Q: The target is the Roadblock/LAMTOR2 domain-containing protein from Dictyostelia.

Target sequence: MTNCNRSNAAIAPKLMKQVQVKLKEVQQLFPITTNSLIIDKNGEIIVETSQNNLGQKELSNTIHQLKTYAISFVSTLQEKDDCSHIHIRGEKNMFSFYIVRDSVSKYREEPLFNLVILAFFTQMDFEAGKKFNFQQADDKVKLICQDLLHLLANTKI

Starting minibinder: GKTYEEVLKELQDLVEAGEKDVDRILALAREAEAMTDDHDDIDIAASAFITRNPEHREKIYDFI

Predicted structure:
Amino acid sequence: MTNCNRSNAAIAPKLMKQVQVKLKEVQQLFPITTNSLIIDKNGEIIVETSQNNLGQKELSNTIHQLKTYAISFVSTLQEKDDCSHIHIRGEKNMFSFYIVRDSVSKYREEPLFNLVILAFFTQMDFEAGKKFNFQQADDKVKLICQDLLHLLANTKI
Amino acid sequence: GKTYEEVLKELQDLVEAGEKDVDRILALAREAEAMTDDHDDIDIAASAFITRNPEHREKIYDFI
């Protein structure tokens, strides 16, 4: 028997709606986005706006593993850099996730706390990708993520 | 009178144009809210205002 209601009860309905609105803002920055979700430091889905036919548990586990490998890989670079985001482009779709860290002084340099992964699928074939301004989109997502951190910092997730 | 689509467009256009008056934004958002049961587009537009006007974040989140 799973205690499946415990993680859902951690987020008040009003906060859930506010976070979902922010996810929808991110979705509007990309061509046809079918799934957006936020994953906590343990790989558990906190919030989702799913339009995706894929199993969310499998997706969240894969994202958590990719996040772990990316952080580890980037931290071994000569200057101890921090992975900020990943775009994985297939022939017809793009999968993106952003590693959101609390940039305020608390829990800095602790990869297991206050890391929130924003992940989504975007329909983006080669021609759509030619026209897409990734730098502008990334910059806007980073601003939205600061607001997400503000929302989530006032709750125990 | 104005339609929901006209009020929503005015709200979206003001936010995109860089409006700074939170009371003006919220007045339009509440007007649009009264015209429809589906508030998603209204909430998204109000939330987008925060990006350029983070000092008004709490007022916007009280609305959403």

A: All structures and binding effects here are computed, not measured.

Q: Does the design with D43G and R57W bind the target more or less tightly than the starting one?

A: Far less tightly, the predictions say. Binder D43 starts out pairing with target K17 and touching V21, while binder R57 pairs with target D147 and rests on H150. Neither replacement can form a salt bridge, which may be why no reliable binding arrangement emerges.

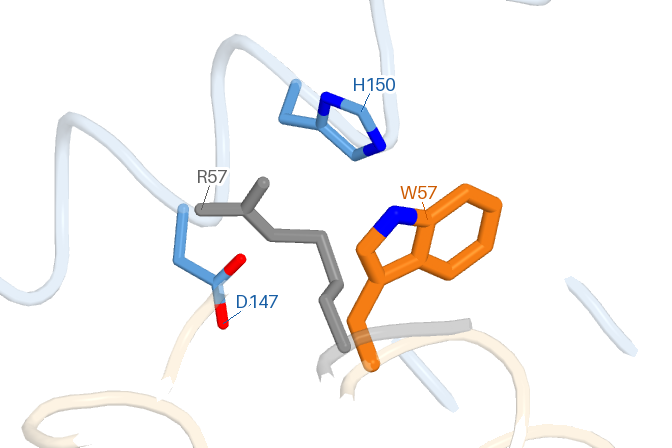
R57W overlaid on the earlier pose near target D147 and H150, with the old side chain gray, the new orange and target residues blue. Dashes in these pictures mark polar contacts in a single prediction; only those that persist from model to model count as bonds in the text.

Q: Do D40N and D43S help, hurt or do neither?

A: They hurt predicted binding badly. Both aspartates, on the binder's third helix, pair with target lysines, K24 and K17 respectively. With neutral replacements the placement becomes uncertain, suggesting that at least one charge matters.

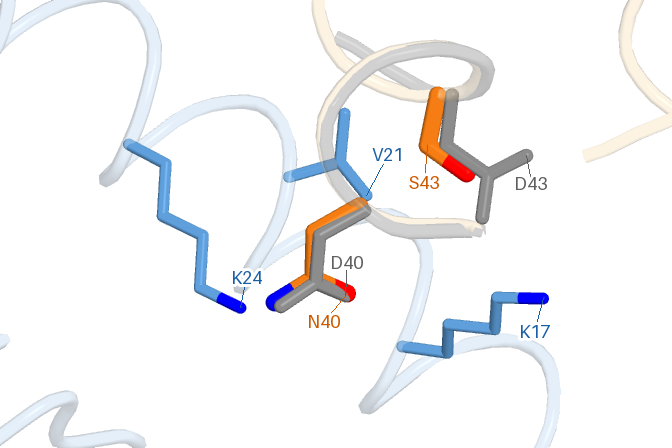
D40N and D43S overlaid on the earlier pose near target K17, V21 and K24.

Q: Do R57Q and Y61L reduce the binder's hold?

A: Yes, the modelled hold weakens. On the binder's fourth helix, Q57 loses the salt bridge and only grazes target L151. Binder L61 still touches target Q18 but lacks tyrosine's hydrogen bonds and its reach to target D147 and L151. Either change could be responsible.

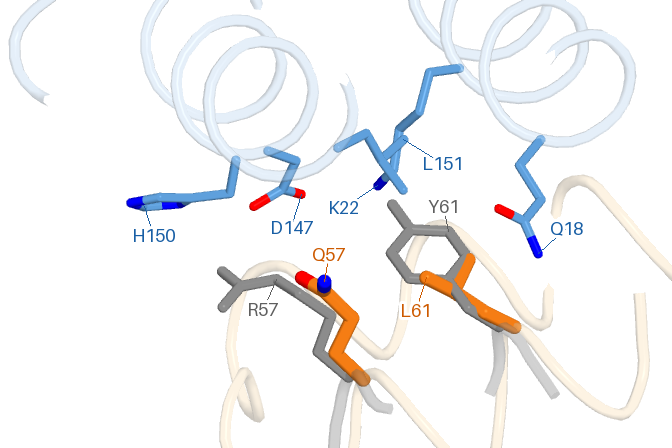
R57Q and Y61L near target Q18, D147, H150 and L151.

Q: Could R57A boost affinity?

A: Yes, predicted binding improves, making this the running best. Alanine makes no lasting contact, and target D147 now hydrogen-bonds to binder T51 instead of Y61. Binder Y61 and I64 gain contacts with target K22 and K17 respectively, so rearrangement may offset the lost salt bridge.

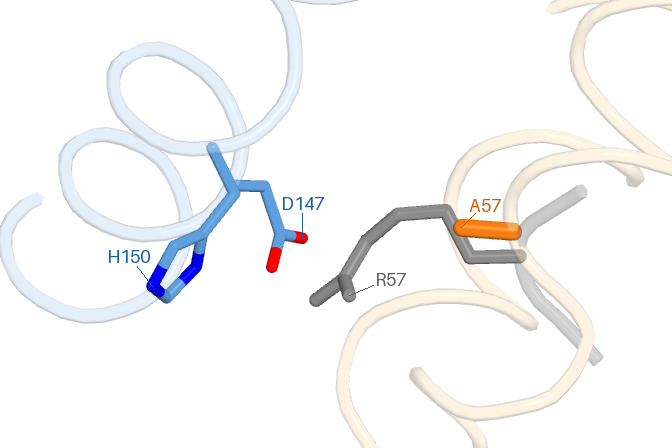
R57A near target D147 and H150.

Q: Should I prioritize S47A with I64T?

A: No, expected binding falls sharply, with no dependable pose. Binder S47 hydrogen-bonds to target K22 and E25, and the binder's terminal I64 lies against target K17, Q18 and V21. Losing serine's hydroxyl or isoleucine's bulk could explain it.

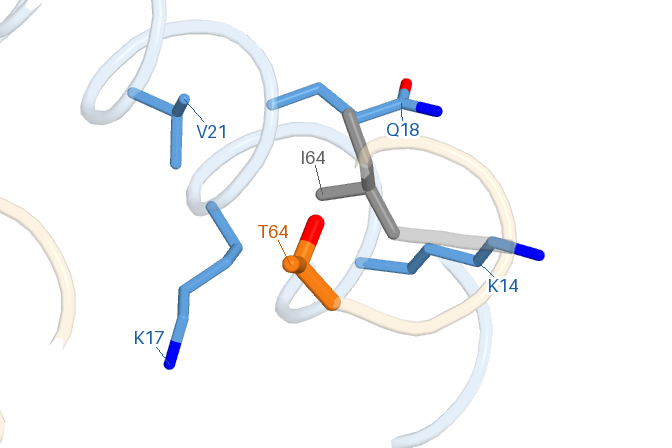
I64T near target K14, K17, Q18 and V21.

Q: Is S47N with I50E a gain, a loss or neutral?

A: A large predicted loss, leaving the placement unresolved. Asparagine may fit serine's hydrogen-bonding site poorly. Binder I50 brushes target K22 and D147, and a glutamate there might repel that aspartate.

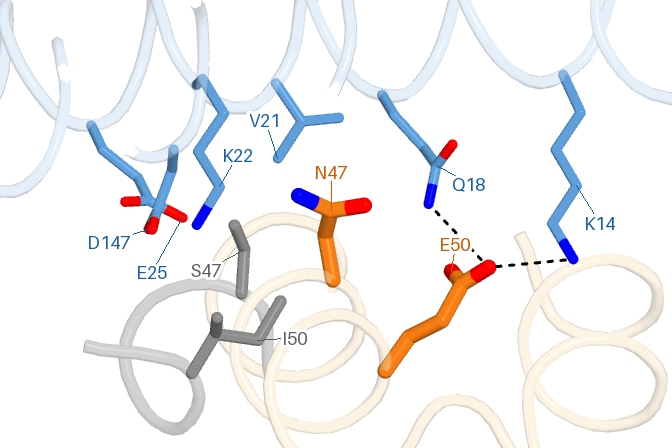
S47N and I50E near target K22, E25 and D147.

Q: Is Y61F better or worse than the running best?

A: Much worse in the model. The ring still meets target Q18, K22 and L151, while a backbone hydrogen bond shifts from target Q18 to K14. Tyrosine's bond to target D147 is already absent in the running best, so the contacts don't explain the drop.

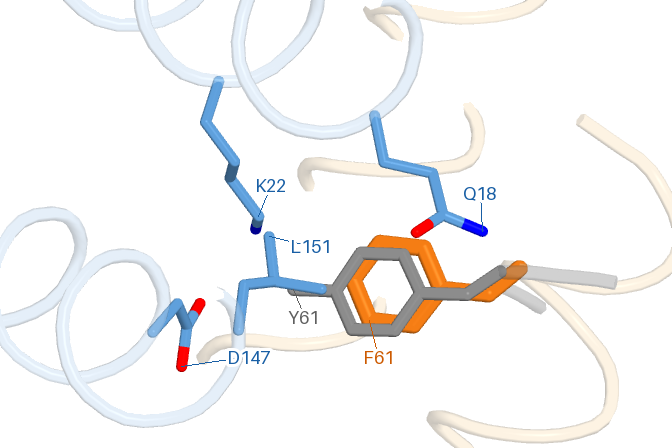
Y61F near target Q18, K22, D147 and L151.

Q: How do you rate A48I with Y61M?

A: They hurt computed binding severely, and no clear pose results. Isoleucine enlarges a binder residue that skims target E25, while methionine replaces the ring lying on target Q18, K22 and L151. A flexible chain may substitute poorly for that flat surface.

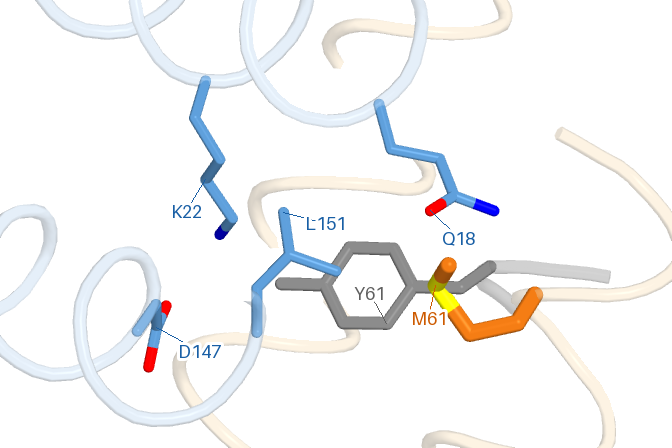
Y61M overlaid on the earlier pose near target Q18, K22 and L151.

Q: Does T51S loosen the hold?

A: No, the predicted hold is about the same, and the running best keeps threonine. Serine preserves the hydrogen bond to target D147 but loses packing against L143, suggesting threonine's methyl group adds little here.

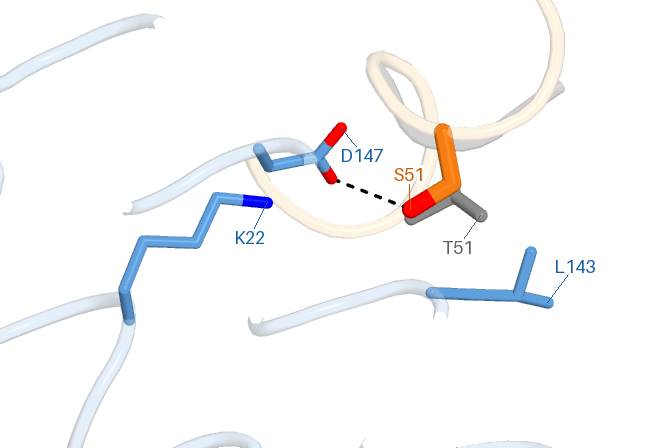
T51S near target K22, L143 and D147.

Q: Could I50V with A57R strengthen binding?

A: Yes, modelled binding rises, and both changes carry forward. The restored arginine pairs with target D147 and hydrogen-bonds to H150, while valine, like isoleucine, makes only glancing contact. Binder T51 switches its hydrogen bonding from target D147 to K22 and E25, and gains packing on I144. Since removing arginine also helps in an earlier design, its value seems to depend on its surroundings.

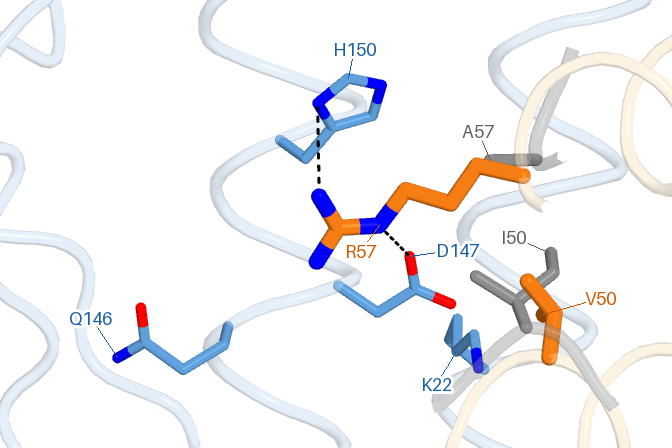
I50V and A57R near target K22, D147 and H150.

Q: Should S47P with V50P be a priority?

A: No, predicted binding drops steeply, without a credible pose. Proline lacks the backbone NH that helices rely on, so these changes may distort the binder's third helix, besides removing the hydroxyl that serves target K22 and E25.

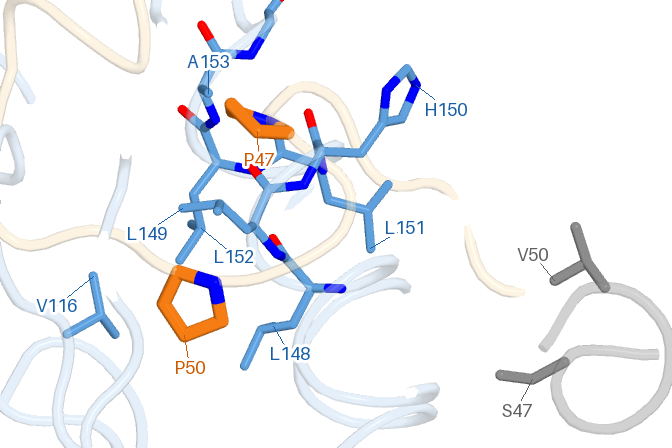
S47P and V50P overlaid on the earlier pose, with target V116, H150 and L151 among the residues drawn.

Q: How would you label A48I with Y61F?

A: A predicted gain, and the new running best. Binder I48 packs against target E25, which alanine hardly reaches. Binder F61 loses the hydrogen bond to target D147 but packs against it and K22, retaining Q18 and L151. Closer packing may help, but neither change earns sole credit, and each also appears in a much poorer design.

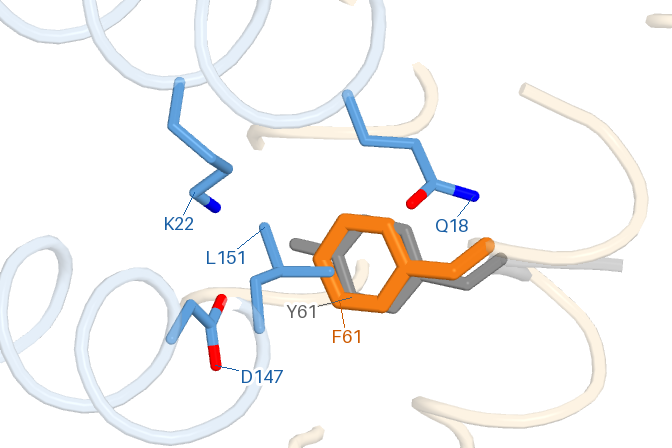
Y61F near target Q18, K22, D147 and L151.

Q: Do V50T and F61W leave binding stronger or weaker than in the running best?

A: Far weaker, as modelled. Binder T50 gains hydrogen bonds to target K22 and D147, while the larger ring at 61 leaves those residues and meets target H150. The new bonds may not repay the altered packing.

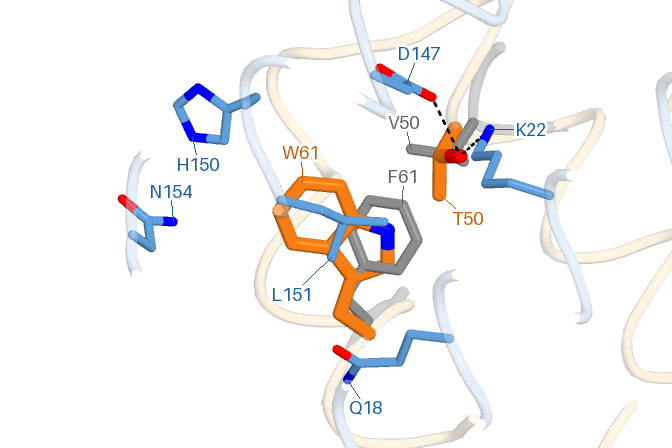
V50T and F61W near target Q18, K22, D147 and H150.

Q: Does R57M help or hurt?

A: It greatly hurts expected binding, and the pose becomes uncertain. Methionine is long but uncharged, so this running best may rely on arginine's salt bridge to target D147.

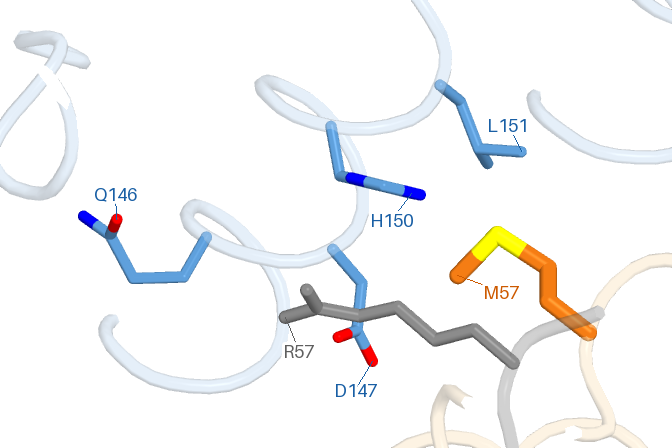
R57M near target Q146, D147, H150 and L151.

Q: Do I44S and R57E weaken the hold?

A: Yes, the computed hold is far weaker, with no settled placement. Serine removes the bulk resting on target K24, and glutamate puts a negative charge where arginine pairs with target D147. Both plausibly contribute.

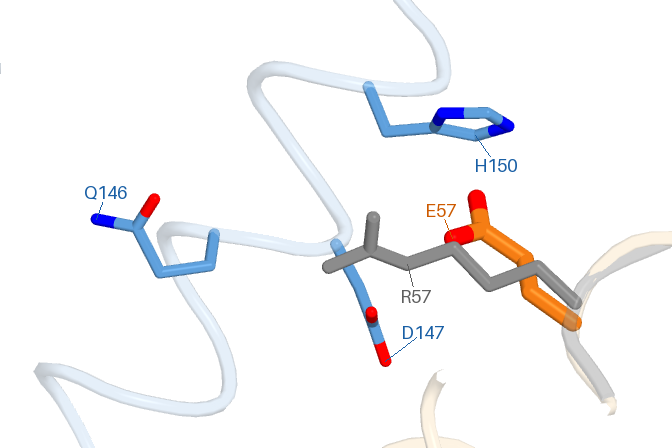
R57E overlaid on the earlier pose near target Q146, D147 and H150.

Q: Could R57H raise affinity?

A: No, predicted affinity falls a long way, and no trustworthy pose appears. Histidine is shorter than arginine and mostly neutral, so it probably cannot maintain the pairing with target D147.

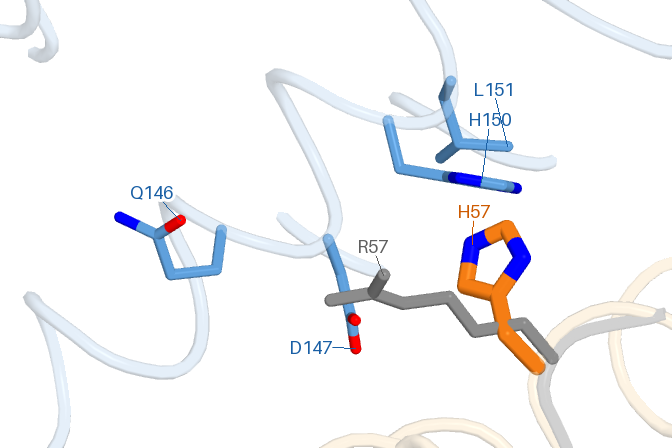
R57H overlaid on the earlier pose near target D147 and H150.

Q: Is V50R worth prioritizing?

A: No, modelled binding is much poorer. Binder V50 only brushes target K22 and D147. Arginine might crowd that space or repel the lysine, though the pose is too uncertain to tell.

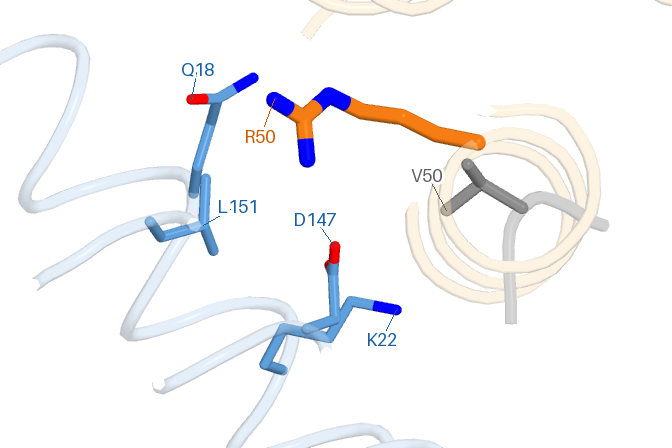
V50R near target Q18, K22, D147 and L151.

Q: Gain, loss or neutral for I44V with R57I?

A: A heavy predicted loss, with the placement in doubt. Valine shortens the side chain lying on target K24, and isoleucine cannot form a salt bridge with target D147. The single changes at binder position 57 in this running best suggest that the latter could suffice.

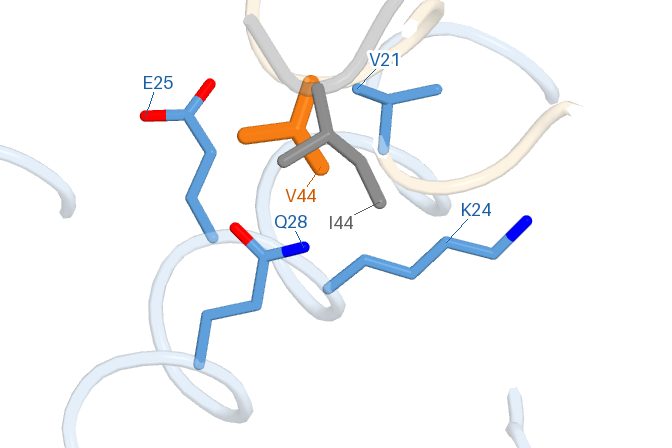
I44V near target V21, K24, E25 and Q28.

Q: Is I48N with V50R better or worse?

A: Far worse by prediction. Binder N48 still touches target E25. Binder R50 pairs with target D147 but sits close to the positive K22, and binder F61 loses its packing on both. Repulsion and lost ring contacts may outweigh the new salt bridge.

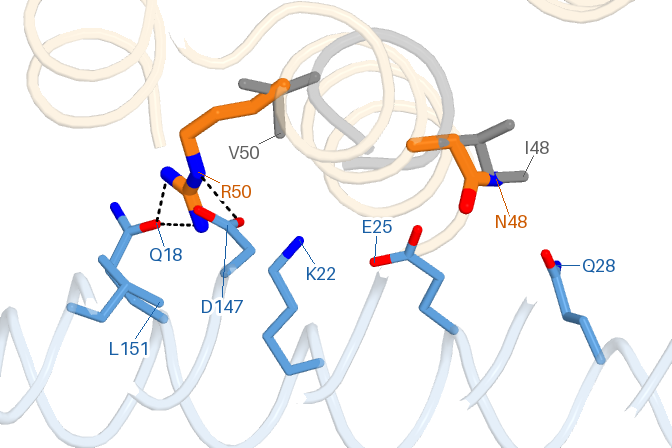
I48N and V50R near target K22, E25, D147 and L151.

Q: Which design is best overall?

A: The one carrying A48I, I50V and Y61F, with R57 restored. It is predicted to bind far better than the start, with a confidently modelled interface.

Final sequence: GKTYEEVLKELQDLVEAGEKDVDRILALAREAEAMTDDHDDIDIAASIFVTRNPEHREKIFDFI

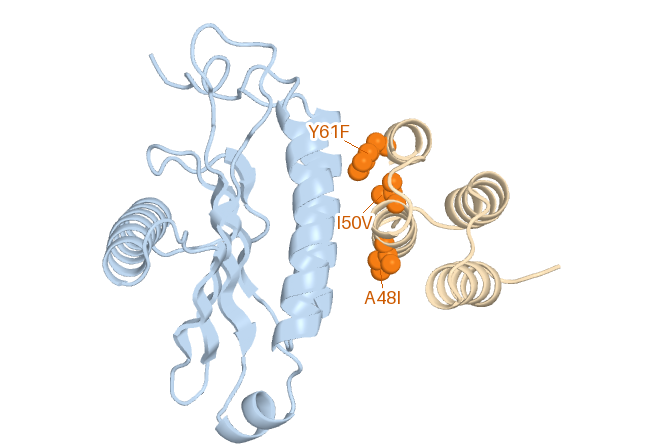
The final complex, with the target pale blue, the binder pale orange and side chains that differ from the start as orange spheres.

Q: What does this target want from a binder?

A: The predictions favor complementary charges and close packing along its helices. On the binder's third helix, that means acidic D40 and D43 facing target K24 and K17, hydrophobic I44 and I48 against target K24 and E25, and small hydroxyl side chains at 47 and 51 for target K22 and E25. Binder position 50 does best small and nonpolar.

Further along, they favor binder R57 against target D147 and H150, an aromatic ring at 61 against target Q18, K22, D147 and L151, and binder I64 beside target Q18 and V21. Context matters, since arginine at 57 and phenylalanine at 61 are each favored only in some designs.

They disfavor neutralizing the acidic pair, prolines in the third helix, charges at 50, and leucine, methionine or tryptophan at 61, although most of that evidence comes from paired changes.